# Fitting a minibinder to sarcosine oxidase subunit gamma

The starting design is a helical minibinder of 82 residues that sits against the gamma subunit of sarcosine oxidase from Actinomycetota. Its second helix lies across the target's strands and adjoining loops, flanked by the first and fourth helices.

Target sequence: MTVESLRRSPLADHPLVSGRGVRLVEVPFLTAVNVQAAPTFPTPPAGEVAAWGERSVLWLGPEEWLVVGPDGDTFDLPGGVDVSANRTTLELSGPNARDVLEKGCTLDLHPRAFSAGRCAQTTLARSQVLLWQTSDDPVYRLMVRGSFATYLADWLTDAAQEYL

Starting binder: DREFFYALIDFLDRRLERGLLSFFGVDAVVEKVEAYGDEEITRAMIEALEKRAYEYRDDPARHGFLRMIIEELRALVARLQQ

Folding the sequences together gives this model.
């Protein structure tokens, strides 16, 4: 099978930025499975993420979850659809990461409203993203459709300029 | 295959009925069509989705969900023609 040997991120040749205030990197090739109804894993409350070993279970709606695991993870979930190839994950961290996001995100990102372990489907600039805060440092993951990955990376780079 | 097409339609309709309209639900539908890799089936899916988009034209959540899938499937048709 040659599919694995042709695997390439939309951002493979796309430079990303890092400075004192923010760091932007790609987390390539995460395993992601969309699951509806009949979960066989721990389920989080609305808007939250639950741990499941090395995996994370993200709430997408009352009967819908995204199970995210590391690259190469092999798990078979009844009724699940492997959507790993459809999304690119960007990770934004640093003391000014929230300031960058607030330039284009309409969610209330104040720590009282959004903190580690929260996820939400939202729009950032003109991209539809899953925003997932993994740490109160803070660290954010942004899962975006591959076709919008370059646009979002460029927008984040521009928004981050004053914090580099 | 006609049976595959009807299974895709059932999968889509269950999502629309139950409100399973996440961004990753879009990906799930697209992935099932892409994995089959048949241009004729993909075009038939687009036609079925367009009809549903019209039916849901006053329901922004369902309409938007359908439009996102249509956009991706049209890109897929272009790739399959190469």
């Amino acid at each position: 099978m040659t599919v694995e040997s042709l695997r390439r991120s939309p951002l493979a040749d796309h430079p990303l930025v890092s400075g004192r205030g923010v760091r932007l990197v790609e987390v390539p090739f995460l395993t992601a499975v969309n699951v509806q109804a009949a979960p066989t894993f721990p389920t989080p409350p609305a808007g939250e993420v639950a741990a499941w070993g090395e995996r994370s279970v993200l709430w997408l709606g009352p009967e819908e979850w995204l199970v995210v695991g590391p690259d190469g993870d092999t798990f078979d979930l009844p009724g699940g659809v492997d959507v790993s190839a459809n999304r690119t994950t960007l990770e934004l961290s640093g003391p000014n990461a929230r300031d960058v996001l607030e330039k284009g995100c309409t969610l209330d990102l104040h720590p009282r409203a959004f903190s580690a372990g929260r996820c939400a489907q939202t729009t950032l600039a003109r991209s539809q993203v899953l925003l997932w805060q993994t740490s109160d440092d803070p660290v954010y993951r942004l899962m975006v459709r591959g076709s919008f990955a370059t646009y979002l990376a460029d927008w984040l780079t521009d928004a981050a300029q004053e914090y580099l | 295959d006609r049976e595959f097409f009807y299974a895709l339609i059932d999968f889509l309709d269950r999502r629309l009925e139950r409100g399973l309209l996440s961004f990753f639900g879009v990906d799930a539908v697209v992935e099932k069509v892409e994995a089959y890799g048949d241009e004729e089936i993909t075009r038939a899916m687009i036609e079925a989705l367009e009809k549903r988009a019209y039916e849901y034209r006053d329901d922004p959540a369902r309409h938007g969900f359908l439009r996102m899938i249509i956009e991706e499937l049209r890109a897929l048709v272009a790739r399959l023609q190469q």

The binder's F23 and F24 meet a largely nonpolar surface that includes target L60, L66, V129, L130 and M143. Around it, binder R15 and R18 pair with target E64 and E63, and binder D27 and E72 with target R87 and R145.

Every structure and effect on binding described here is computed rather than measured. Each candidate is made from, and compared with, the best design so far, called the template. Changes are always in the binder.

## 1. L20N/E31Y

L20, in the loop before helix 2, rests against target Q36, E63 and E64, and E31 against target V81. The candidate comes out behind in the prediction. Both new side chains only graze the target, so lost packing may outweigh a new contact between binder R15 and target Q36.

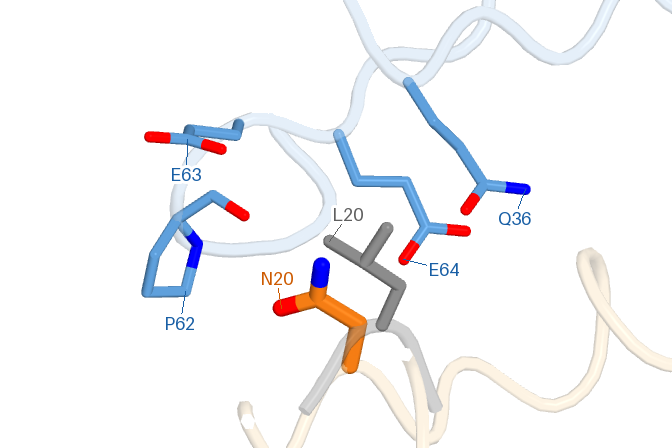
L20N beside target Q36, P62, E63 and E64, with the old side chain gray, the new one orange and target residues blue. Each close-up shows one of several predicted models, with close polar atoms joined by dashes; some don't hold up in repeat predictions, and the text doesn't count them.

## 2. R18S/S22A

R18 forms a salt bridge with target E63, while S22 touches target L60 and hydrogen-bonds to target E64. Predicted binding is much weaker, and the binder cannot be placed reliably. Both changes remove partners of the acidic patch, and either could be responsible.

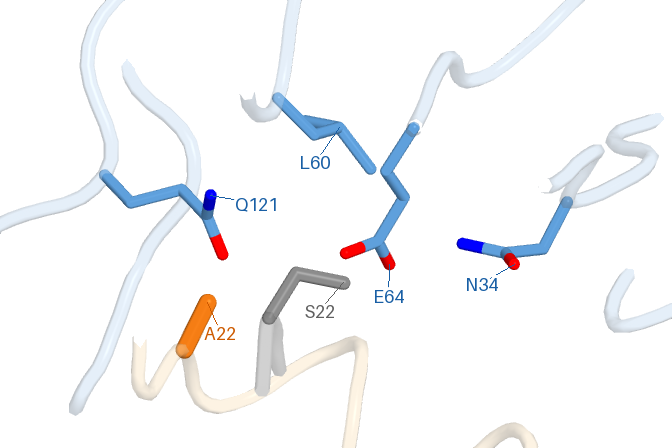
S22A with target N34, L60, E64 and Q121.

## 3. F11A/E31D

F11 and E31 both lean on target V81. The modelled interface deteriorates. D31 bonds with target N86 and R145, but A11 makes no lasting contact, and binder R15 loses target N34 and E64. The loosening of helix 1 plausibly costs more than the new bonds return.

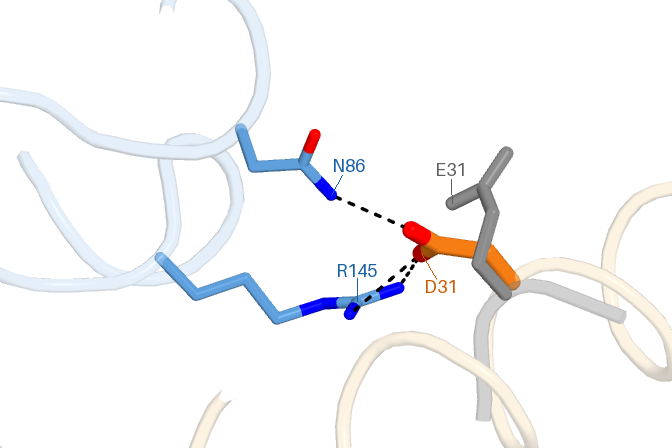
E31D near target N86 and R145, with the old binder laid onto the new pose.

## 4. D27A/M68N

D27 lies against target V83 and N86 and pairs with target R87, while M68 in helix 4 brushes target Q128. This candidate comes out far ahead in the prediction and becomes the template.

A27 keeps the packing without the salt bridge, and N68 hydrogen-bonds to target Q128. Binder F23 now reaches target V144 and R145, and binder F24 reaches target V83. A small residue at 27 may let the rings settle closer and avoid the cost of burying a charge, though the new hydrogen bond could matter as much.

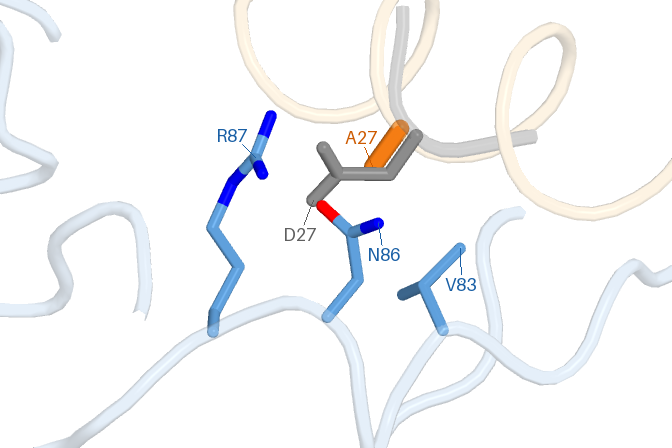
D27A with target V83, N86 and R87.

## 5. E31N/N68S

E31 contacts target V81, and N68 bonds to target Q128. The modelled interface deteriorates sharply. N31 finds the backbone of target D82, but S68 seems too short to keep its predecessor's bond. Binder F23 and F24 also lose target R145 and V83 respectively, suggesting a shallower fit.

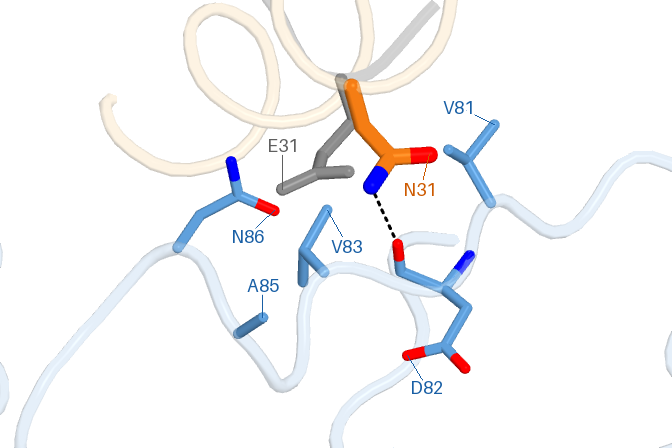
E31N with target V81, D82, V83, A85 and N86.

## 6. S22Q/F24I

S22 bonds to target E64 through both side chain and backbone, and F24 nestles among target L60, L66, L130 and M143. The candidate falls far behind in the prediction, with no dependable binding geometry. Glutamine may crowd the loop, or branched isoleucine may fail to fill the ring's place.

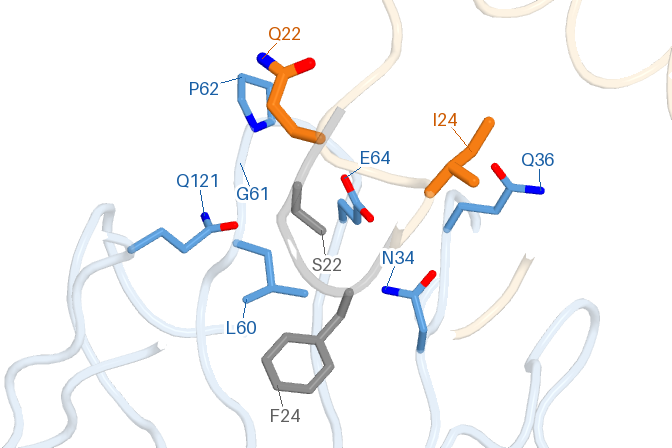
S22Q/F24I laid onto the earlier design's pose, near target N34, L60, E64 and Q121.

## 7. G64R/A75E

In helix 4, G64 has no persistent contact with the target and A75 just reaches target R145. Predicted binding is stronger, and both changes enter the template. E75 forms a salt bridge with target R145 and a hydrogen bond with target S147, while binder R18 gains the backbone of target Q36. The glutamate offers the more visible explanation, but R64, still without a steady partner, could help indirectly by stabilizing the helix.

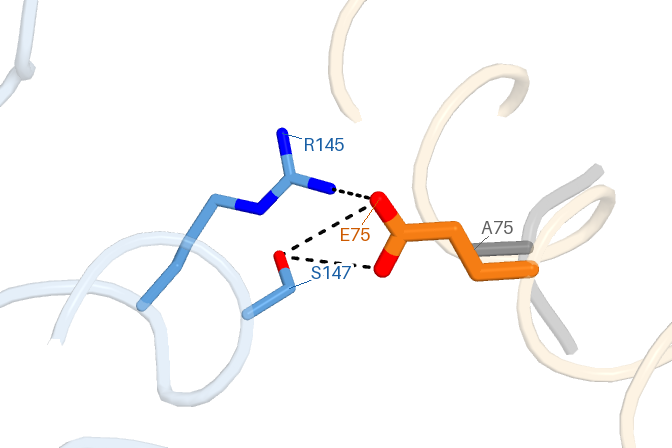
A75E with target R145 and S147.

## 8. E71W/E75Q

Both glutamates pair with target R145, and E75 also bonds to target S147. Predicted binding becomes far weaker. The binder's position is uncertain, possibly because neither neutral replacement can balance the arginine's charge.

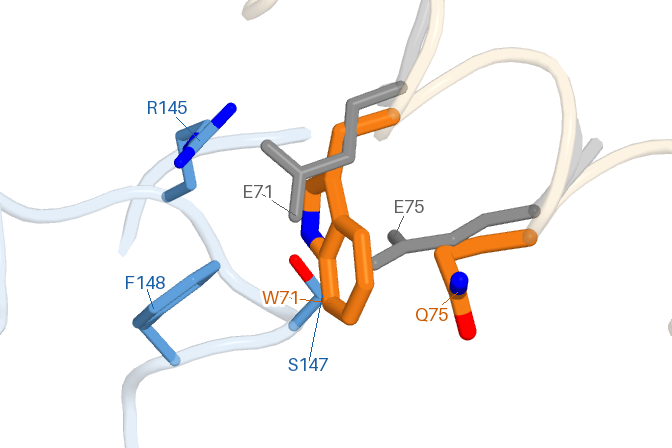
E71W/E75Q with target R145, S147 and F148.

## 9. F23I/F24M

F23 spans target R87, Q128, V129, V144 and R145, while F24 covers the neighboring nonpolar patch and target N34. The prediction puts this candidate behind. I23 keeps the backbone bonds to target R87 and Q121 but misses target V144 and R145, and M24 retains most of the old contacts. Aliphatic side chains appear to preserve the docking while fitting less fully than rings.

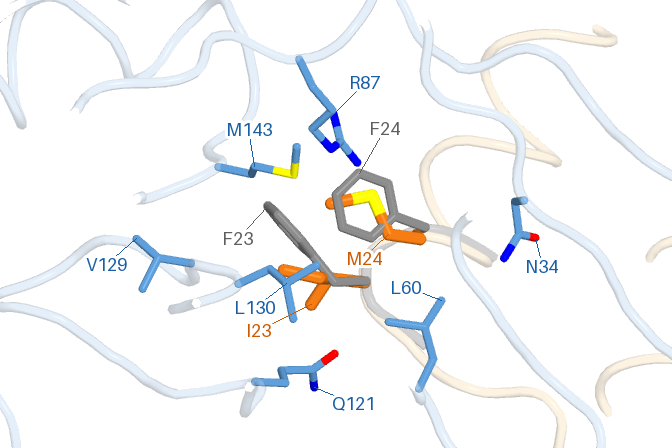
F23I/F24M among target N34, L60, R87, V129, L130 and M143.

## 10. S22H/E71D

S22 sits by target L60 and E64, and E71 lies along target R145 in a salt bridge. The modelled interface deteriorates greatly, leaving no trustworthy arrangement. Since aspartate keeps the charge, its shorter reach or histidine's bulk may be the cause.

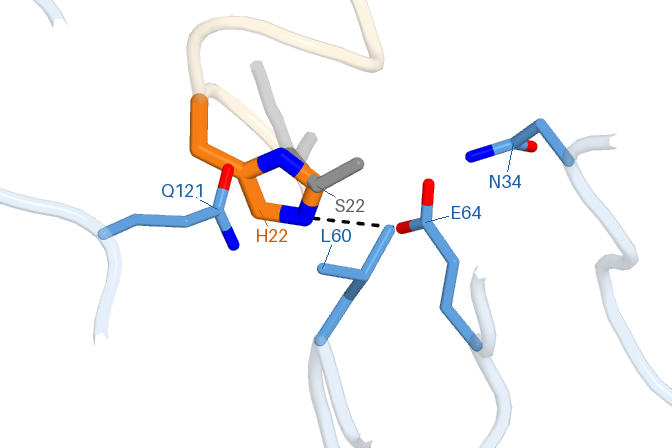
S22H with target N34, L60, E64 and Q121.

## 11. E72S/E75D

E72 bridges target R87 and R145, and E75 engages target R145 and S147. The candidate comes out far behind in the prediction, its placement unresolved. Removing one acid and shortening another probably spoils the match to the arginines.

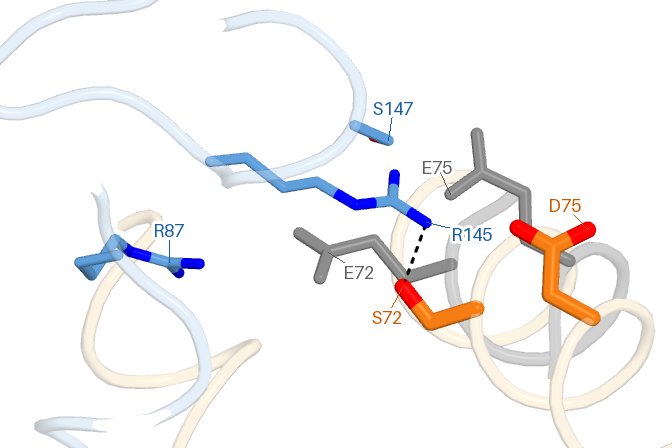
E72S/E75D with target R87, R145 and S147.

## 12. R15F/E72K

R15 bonds with target N34 and E64, and E72 with target R87 and R145. Much weaker binding is predicted, without a credible docking. Phenylalanine cannot replace the polar bonds, and lysine would face like charges, so either change could account for this.

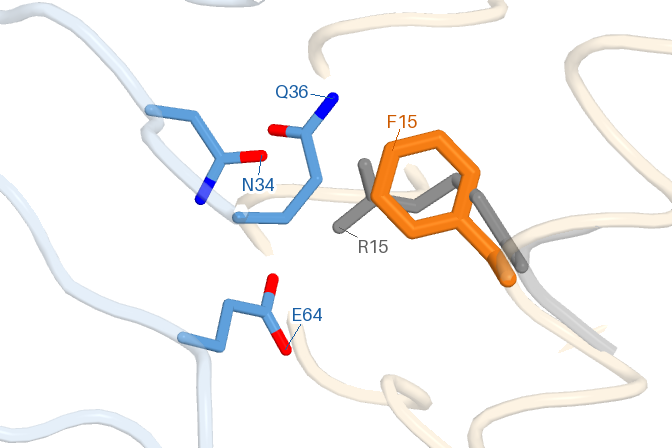
R15F laid onto the earlier design's pose, near target N34, Q36 and E64.

## 13. L20N/E31A

L20 still touches target Q36, E63 and E64, and E31 target V81. The modelled interface improves, making this the template. N20 hydrogen-bonds to target Q36, while A31 only skims the surface. Binder R15 gains contact with target Q36 as binder R18 loses it, and binder E34 bonds to target N86.

L20N also appears in candidate 1, with tyrosine at 31. The contrast suggests that a small side chain suits that position, but the templates differ too, so alanine's share is not isolated.

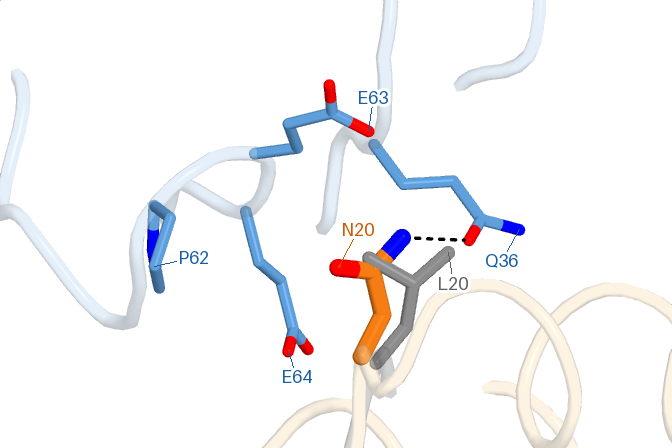
L20N with target Q36, P62, E63 and E64.

## 14. S22A/F23Q

S22 holds target E64, and F23 stretches from target R87 to target V144 and R145. The prediction leaves this candidate far behind, with no settled position. A hydroxyl and an aromatic surface disappear together, and both losses may contribute.

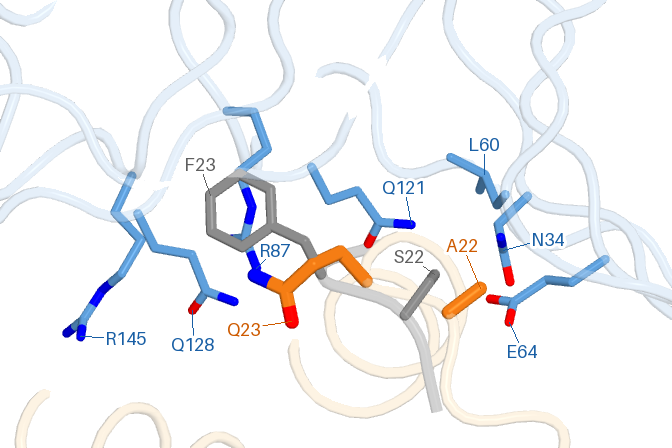
S22A/F23Q laid onto the earlier design's pose, near target L60, E64, R87, Q128 and R145.

## 15. F23Y/G25A

F23's contacts include target V129, V144 and R145, and the backbone of G25 bonds to target E64. Predicted binding is far weaker. Y23 loses those contacts, and target E64 loses its bonds to the binder backbone at 21, 22 and 25. The added hydroxyl or methyl may displace the closely fitted start of helix 2.

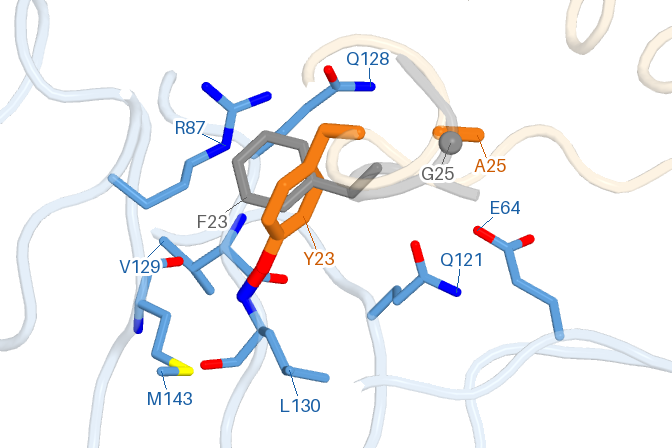
F23Y/G25A with target E64, R87, Q121, Q128 and V129.

## 16. F23A/E75H

F23 and E75 both meet target R145, through packing and charge respectively. The modelled interface deteriorates markedly. A23 keeps only a backbone bond to target R87, H75 finds no stable partner, and binder F24 slips off target M143. Weakening the center and the flank together is the likely cause.

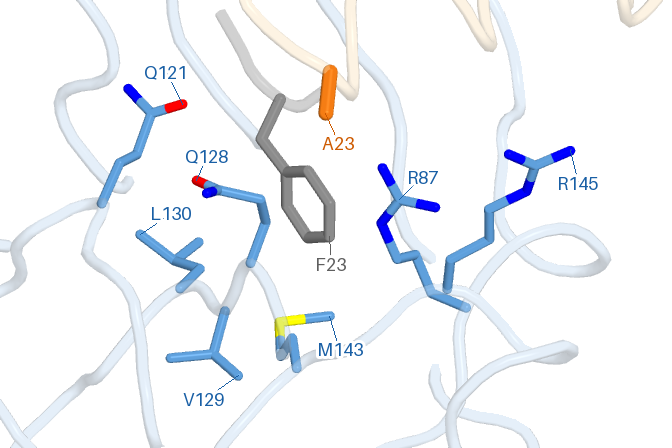
F23A with target R87, Q121, Q128, V129 and R145.

## 17. F24K/E71Y

F24 occupies the patch around target L60, L66 and M143, and E71 pairs with target R145. The candidate trails far behind in the prediction and has no well-defined placement. Lysine would bring charge into a nonpolar site while tyrosine removes a salt bridge, both plausible penalties.

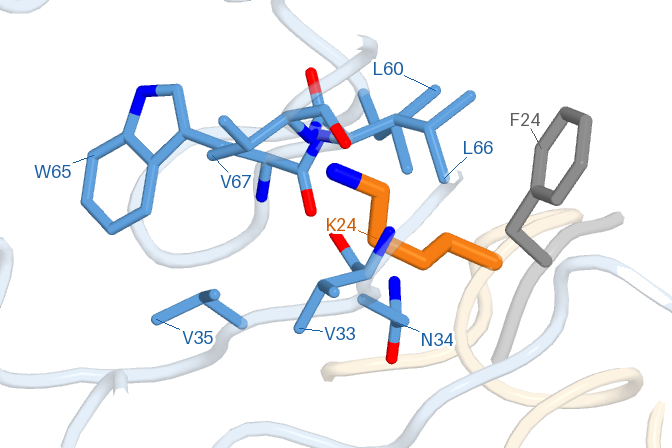
F24K laid onto the earlier design's pose, near target N34, L60, W65 and L66.

## 18. F23H/A27M

F23 reaches target V144 and R145, while A27 rests on target V83 and N86. Predicted binding is much weaker. M27 extends to target R87 and R145, but the ring of H23 touches only target Q128, and the binder loop loses its backbone bonds to target E64. Methionine may intrude on the ring's space, or histidine may be too polar for it.

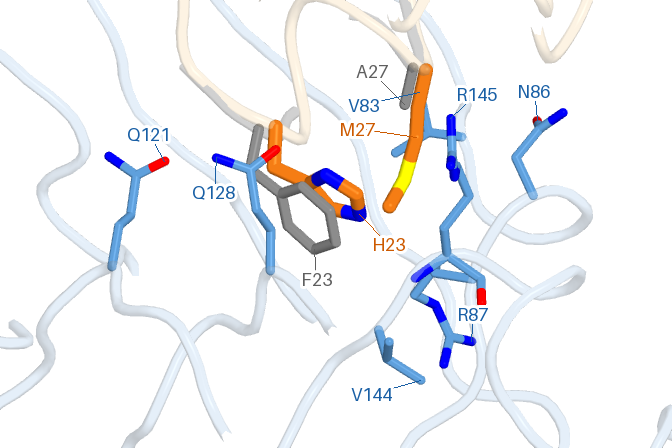
F23H/A27M with target V83, N86, R87, Q128, V144 and R145.

## What the target wants

The best design is candidate 13, which carries L20N/D27A/E31A/G64R/M68N/A75E and comes out far ahead of the start, with a confidently predicted interface.

Final binder: DREFFYALIDFLDRRLERGNLSFFGVAAVVAKVEAYGDEEITRAMIEALEKRAYEYRDDPARHRFLRNIIEELRELVARLQQ

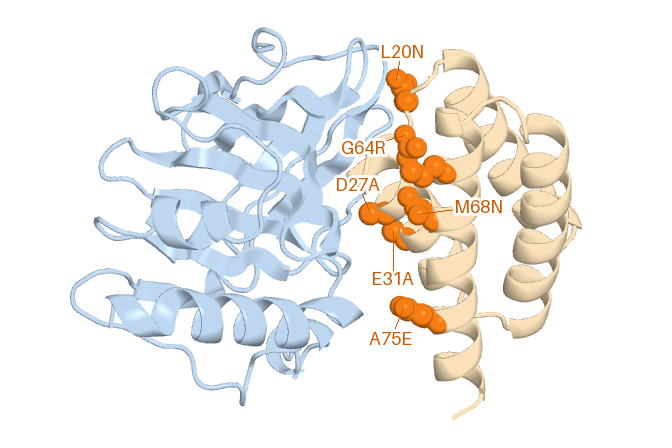
The final complex, with the target pale blue, the binder pale orange and side chains that differ from the start as orange spheres.

The predictions favor phenylalanines at binder positions 23 and 24 as the center of the interface. Beside them, serine 22 and glycine 25 belong to a compact turn that offers hydrogen bonds to target E64. On the flanks, the favored design has arginine 15 facing that same acid, and glutamates 71, 72 and 75 gathered around target R145.

Alanines at 27 and 31 and hydrogen-bonding asparagines at 20 and 68 complete the favored pattern, although every change is tested in a pair, so individual contributions remain inferences. The predictions argue against replacing either phenylalanine, even with tyrosine, against adding bulk to the turn, and against shortening, neutralizing or reversing the acids of helix 4.